Nanobody mutations against a Thermus YbjN domain-containing protein

The target is a YbjN domain-containing protein from Thermus.

Target sequence: MLSMQKVVQDLSAFVKSQGWTIRLQKVDEDGDGIVAFSPKDGFNLTLMVSPEQDGLFFYILGGAYSSKEFAGLSLEALALAVTSKIKAAKCFTDNDGDLHFRIEGFTHDPATLPPILPRLVKVLDDATDIAAAFRLFRGLLGR

Starting nanobody: QVQLVESGGGLVQPGRSLRLSCAASGYSISYRYLAWYRQAPGKQRELVASIFPRGSTKYADSVKGRFTISRDNGKNTVYLQMNSLKPEDTAVYYCNVNNTDYWGQGTQVTVSS

All structures and outcomes here are computed predictions, plausible but unverified by measurement.

Comment on G26K+F52W+N98D+D101E, numbered sequentially along the chain: the set seems to help predicted binding. In the binder's CDR2, W52 lays a larger ring against target strand residues K26, V27, D28 and I34, which F52 also covers. Binder position 98 loses its hydrogen bond to target T46, and the binder's new K26 and E101 make no lasting contact. No mutation can take individual credit. This mutant becomes the incumbent, the best design so far and the base for further mutations.

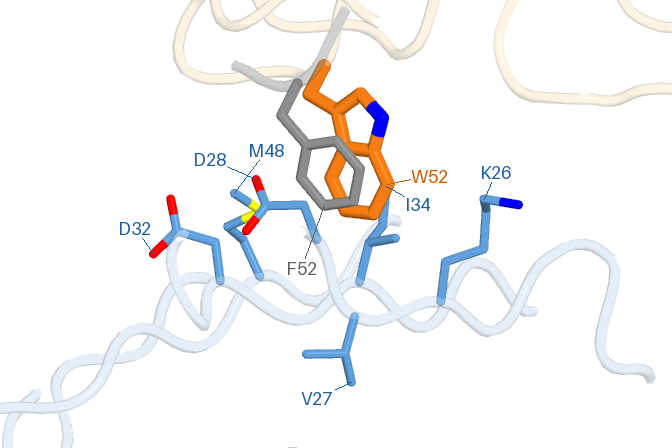
F52W near target K26, V27, D28 and I34, with the old side chain gray, the new one orange and target residues blue. Only one of the repeated predictions is pictured each time, with dashes for its possible hydrogen bonds; a bond that most other predictions lack is treated as absent in the text.

With R54F present, the binder's hold is expected to loosen. The phenylalanine, in CDR2, still rests against target M48 and Y59 but gives up arginine's salt bridge to D32 and hydrogen bond to S50. Packing apparently cannot replace those polar contacts, and R54 stays.

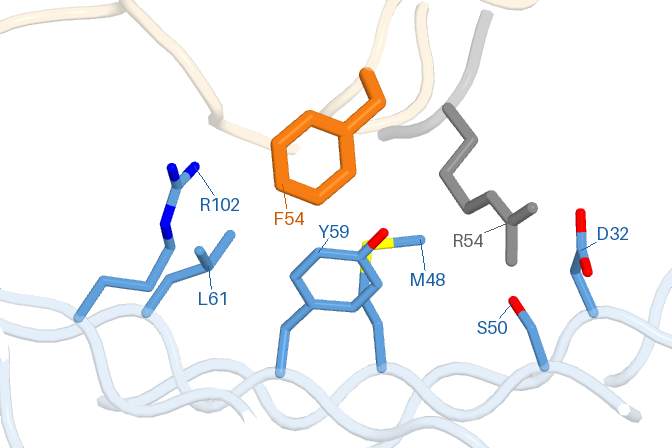
R54F beside target D32, M48, S50 and Y59.

Consider Y27D+Y31F+Y33L+R54F. It badly hurts predicted binding, leaving no reliable placement on the target. In the incumbent's CDR1, Y31 lies against target L61, F92 and H100, and Y33 against L24 and I34. Altering these tyrosines may add to the cost of R54F, and the set is dropped.

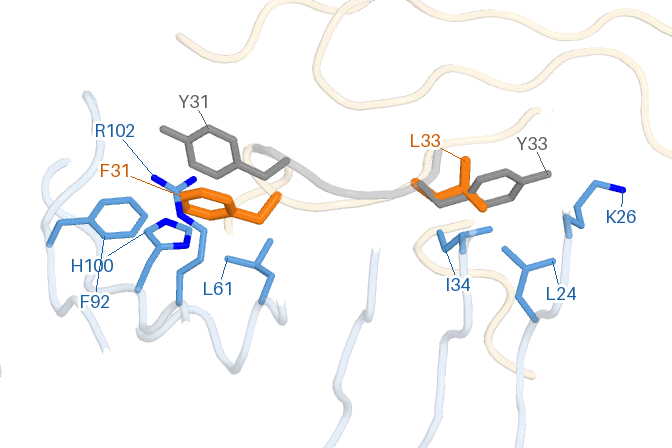
Y31F and Y33L laid onto the incumbent's pose, near target L24, I34, L61 and F92.

Following N99G, the target is predicted to be bound better than by the incumbent. This CDR3 glycine gives up a hydrogen bond to the backbone of target R23 and only grazes L24. Elsewhere, binder D98 gains a hydrogen bond to target T46, while binder Y33 and W52 add packing against target K26 and D32, respectively. A small, flexible residue may let the loop settle better. N99G is carried forward.

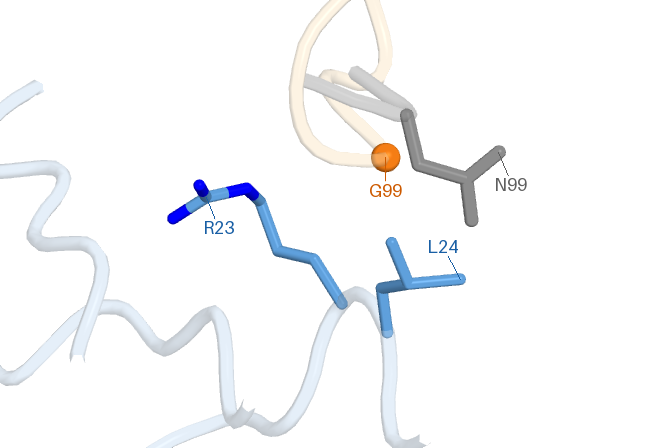
N99G beside target R23 and L24.

Entry for R54N: relative to the incumbent, modelled binding deteriorates. The salt bridge to target D32 becomes a hydrogen bond, and new contacts, including N54 against target M48, do not compensate. Together with R54F, this suggests that the positive charge matters, and arginine remains.

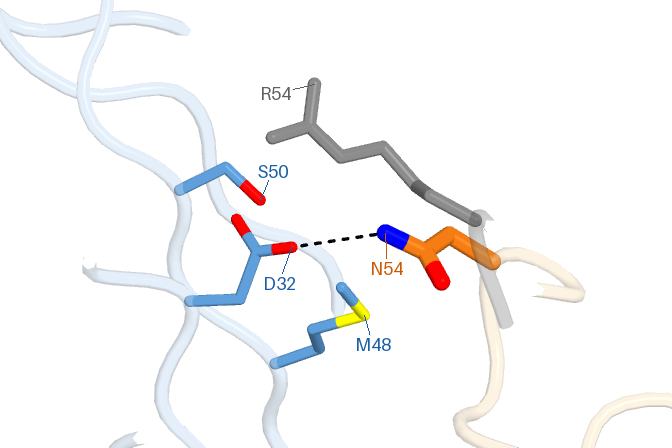
R54N near target D32, M48 and S50.

Comment on W52I+R54N: the pair seems to hurt predicted binding severely, and no credible complex emerges. The incumbent's W52 spans target K26, V27, D28, D32, G33, I34 and M48. Isoleucine probably cannot cover so broad a patch, compounding the lost charge at binder position 54. Neither mutation is kept.

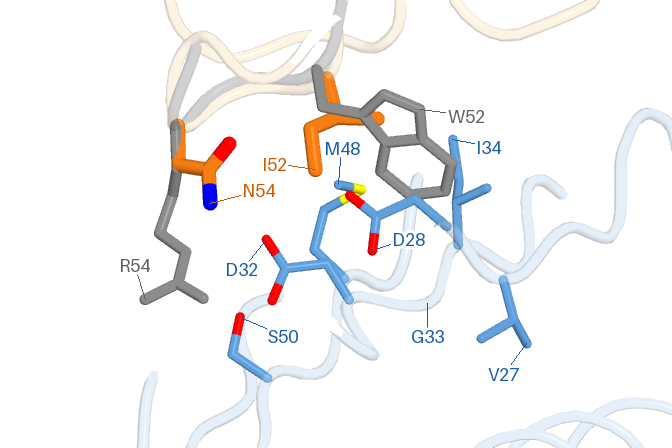
W52I and R54N laid onto the incumbent's pose, near target D28, D32, I34 and M48.

With D98Y in place, the binder's hold is expected to loosen sharply. The incumbent's D98 hydrogen-bonds to target T46 and, through its backbone, to R23. A bulky ring may not fit against these strands, though the mutant's placement is too uncertain to show this. Aspartate stays.

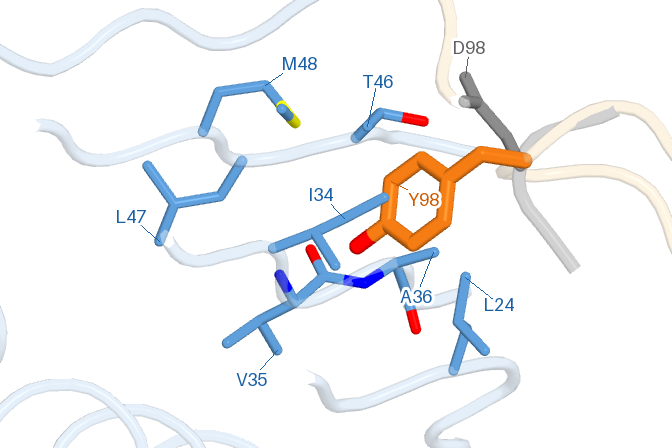
D98Y laid onto the incumbent's pose, among target L24, I34, A36 and T46.

Take K26L+Y33W+P53F+D98W. It greatly harms predicted binding and yields no dependable bound arrangement. The set enlarges binder Y33, which meets target L24, K26 and I34, and binder P53, which meets target M48, while again putting a ring at position 98. Crowding is plausible but cannot be pinned on one site. The incumbent stands.

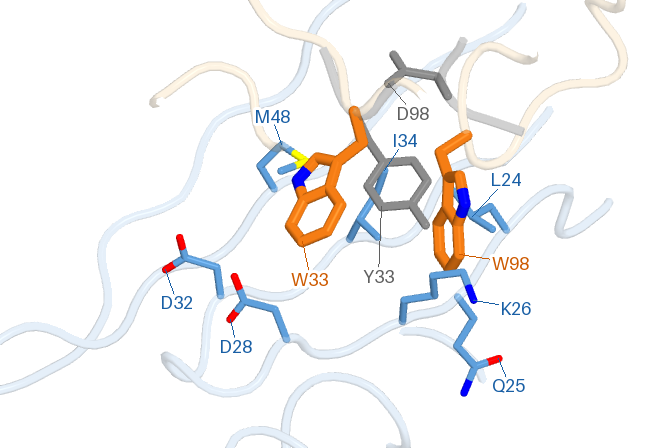
D98W and Y33W laid onto the incumbent's pose, near target L24, K26, I34 and M48.

Following R32H, the target is predicted to be bound about as well as by the incumbent. Histidine keeps this CDR1 position against target L61 but loses the hydrogen bond to the G62 backbone. That bond may be dispensable, or offset by a new one from the backbone of binder K26 to target D96. R32 is retained.

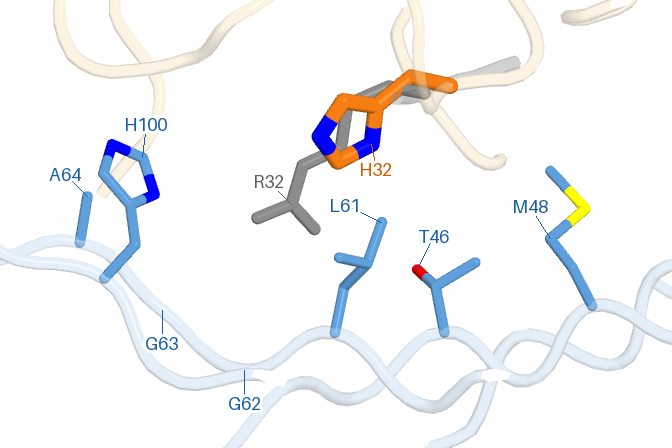
R32H beside target L61, G62 and G63.

Entry for Y31N+S56R: computed binding falls far below the incumbent's. Binder position 31 loses its packing against target F92, and asparagine only brushes Y59, L61 and R102. In CDR2, R56 replaces serine's hydrogen bond to target D30 with salt bridges to D28, D30 and D32. These do not rescue the pair, perhaps because the lost aromatic ring matters more. Both mutations are dropped.

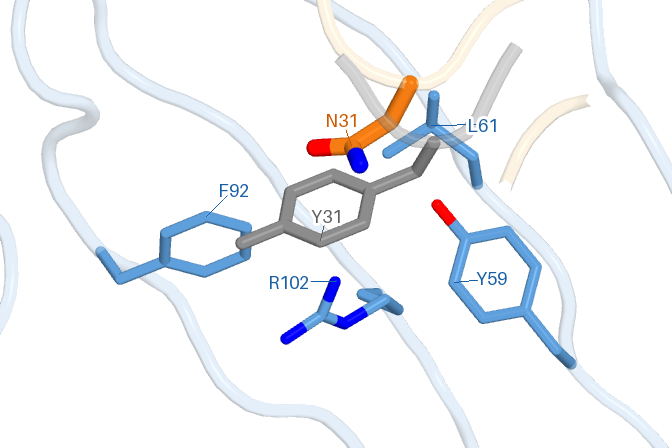
Y31N near target Y59, L61, F92 and R102.

Comment on Y31Q+R32I+W52H+G99W: the set seems very damaging to predicted binding. It removes the binder's ring from target F92, shrinks the broad W52 and puts bulk where glycine was favored. Any of these could contribute, but there is no trustworthy complex to inspect. Nothing is carried forward.

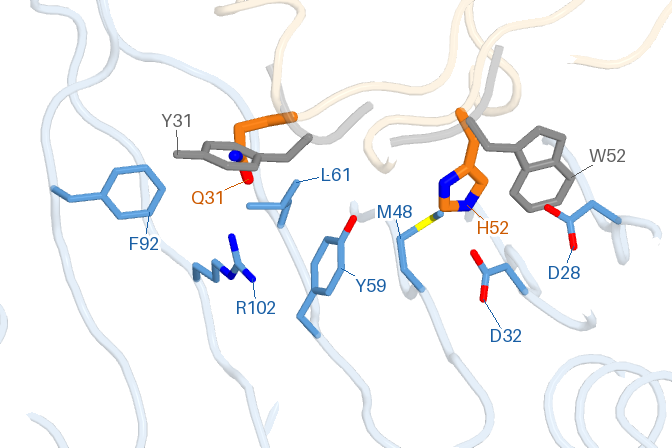
W52H and Y31Q laid onto the incumbent's pose, near target D28, D32, L61 and F92.

Provided K58E+T100S is present, the binder's hold is expected to tighten. In CDR2, K58 has no lasting partner, whereas E58 forms a salt bridge with target K26. In CDR3, S100 only skims target R23, as threonine does. The charge reversal is the likelier explanation, although it is not tested alone. Both mutations join the incumbent.

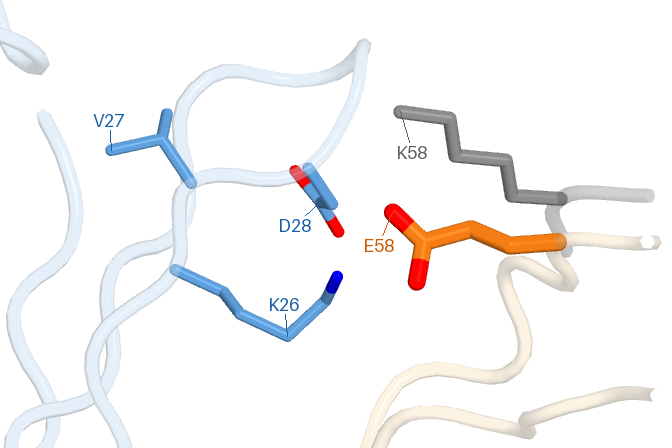
K58E beside target K26, V27 and D28.

Consider R32G. It leaves predicted binding about the same. Glycine loses the bond to the backbone of target G62 and most contact with L61, but binder Y27 now leans on L61, and binder Y31 hydrogen-bonds to target R102. As with histidine, the rest of CDR1 appears to adjust. The incumbent keeps R32.

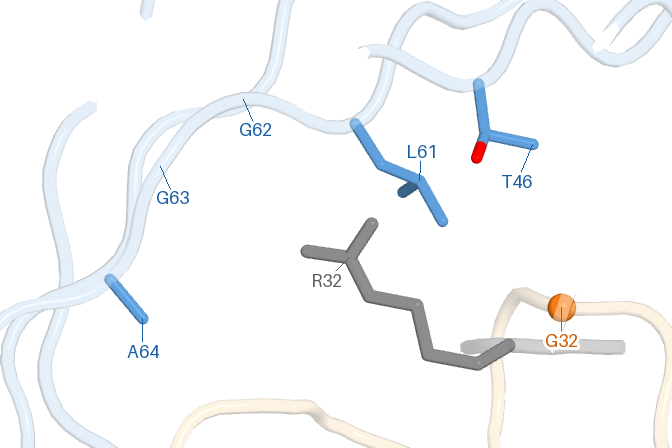
R32G near target T46, L61 and G62.

Following W52K, the target is predicted to be bound far worse than by the incumbent, with no convincing docked position. Target D28 and D32 might seem to invite a lysine, but tryptophan also covers V27, G33, I34 and M48. A slender, charged chain probably cannot replace that flat surface, and W52 stays.

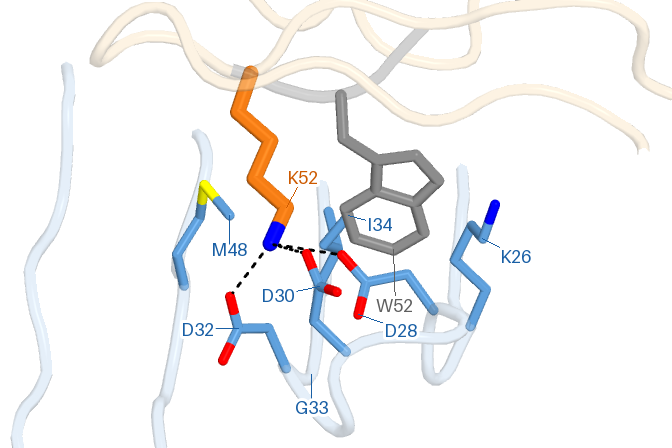
W52K among target K26, D28, D32 and I34.

Entry for W52K+G99E: relative to the incumbent, modelled binding deteriorates greatly. An acid at binder position 99 could in principle pair with nearby target R23, but again no reliable complex forms. W52K alone produces such a loss, so the effect of G99E cannot be read. The pair is discarded.

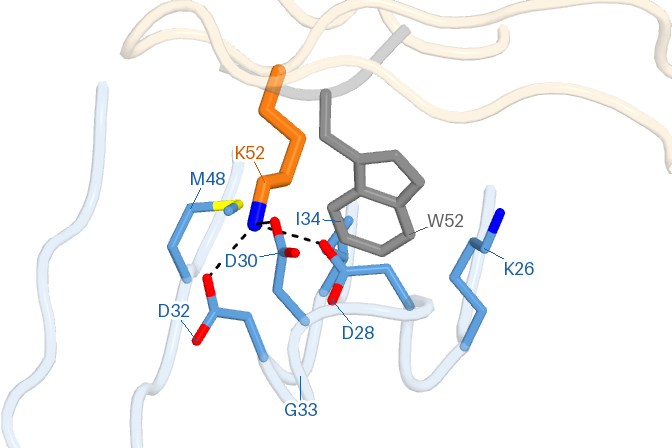
W52K in the double mutant, near target K26, D28, D32 and M48.

Comment on Y31G+W52F+G99N+E101D: the set seems to hurt predicted binding heavily. Binder G31 makes a backbone hydrogen bond to target Y59 but loses tyrosine's packing against L61, F92 and H100. The other mutations restore starting residues: F52 misses target G33 and M48, N99 again bonds to the backbone of target R23, and D101 has no stable partner. Lost aromatic coverage and the reversal of N99G probably both count. The incumbent is unchanged.

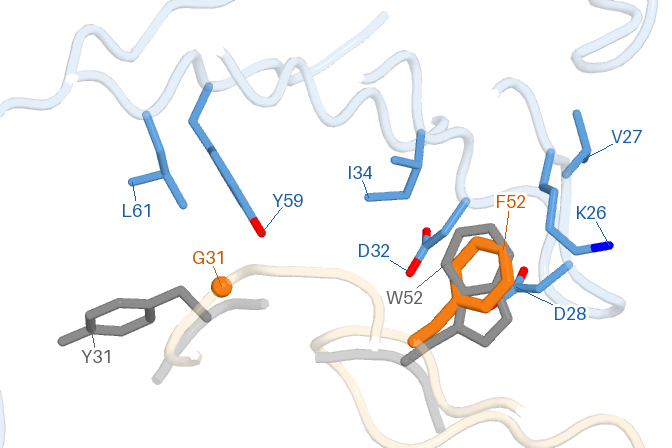
W52F and Y31G near target K26, I34, Y59 and L61.

With S28I+Y31E+D98E+S100Q present, the binder's hold is expected to loosen. Binder E31 trades aromatic packing for a salt bridge to target R102, and binder I28 settles against target H100. In CDR3, E98 keeps the bond to target T46 but loses the one to R23, which Q100 scarcely reaches. The new contacts may only partly repay these losses, and the set is not kept.

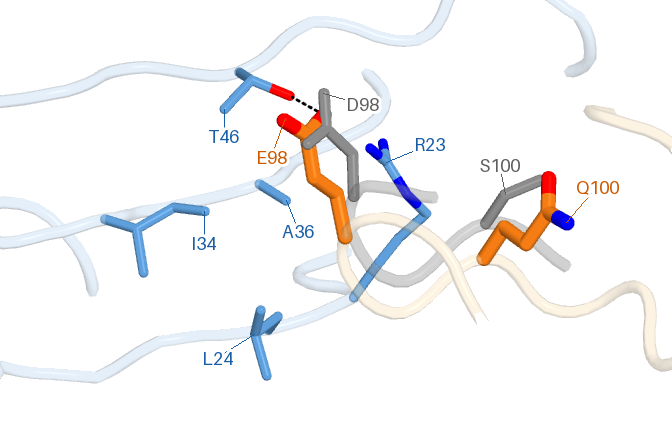
D98E and S100Q near target R23, A36 and T46.

Take S56R+D98S. It hurts predicted binding. Binder R56 swaps a hydrogen bond to target D28 for salt bridges to E29 and D30, and binder E101 gains one to target R23. However, binder S98 loses the hydrogen bonds to target R23 and T46, and binder E58 parts from target K26. The added charge pairs seem worth less than the contacts given up, and the incumbent stands.

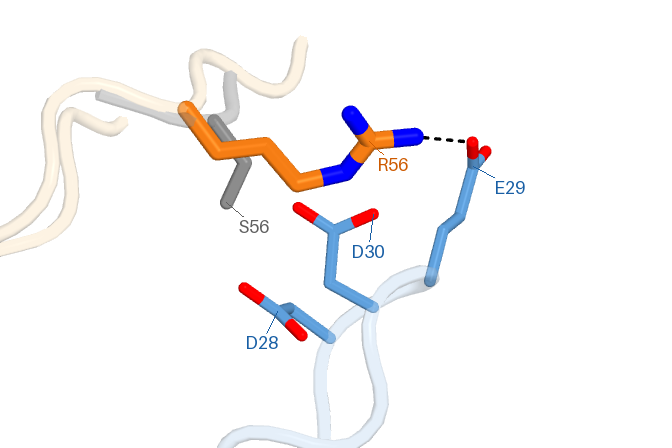
S56R beside target D28, E29 and D30.

The best design overall carries G26K+F52W+K58E+N98D+N99G+T100S+D101E. It is predicted to bind far better than the starting nanobody, with a confidently modelled interface.

Final sequence: QVQLVESGGGLVQPGRSLRLSCAASKYSISYRYLAWYRQAPGKQRELVASIWPRGSTEYADSVKGRFTISRDNGKNTVYLQMNSLKPEDTAVYYCNVDGSEYWGQGTQVTVSS

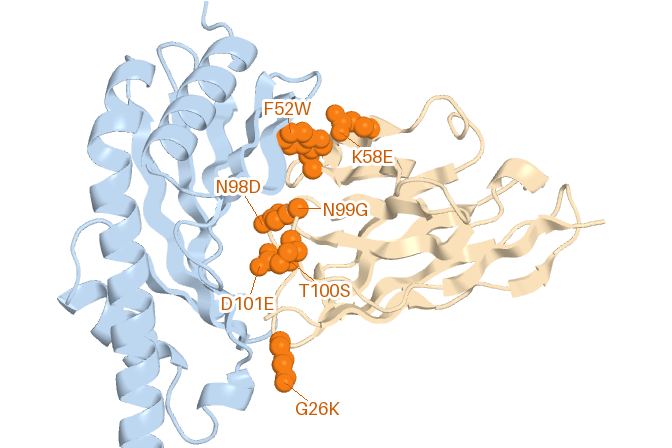
The whole final complex, with the target pale blue, the binder pale orange and side chains that differ from the start as orange spheres.

The predictions favor a binder that covers the target's strands with aromatic side chains. The clearest case is W52, spread over the patch around target V27, I34 and M48. Binder Y31 against target L61, F92 and H100, and binder Y33 against target L24, K26 and I34, also appear important, though they are only changed alongside other residues.

Around these rings, the predictions favor well-placed charges: R54 opposite target D32 and, probably, E58 opposite target K26. CDR3 fares best with compact residues, an aspartate at 98 reaching target T46 and a glycine at 99. Binder position 32 is tolerant, accepting histidine or glycine with little predicted change.

The changes to avoid are lysine in place of W52, a neutral residue at 54 and a bulky ring at 98. Extra salt bridges are no guarantee of better predicted binding, since both mutants carrying S56R gain them and still fall behind.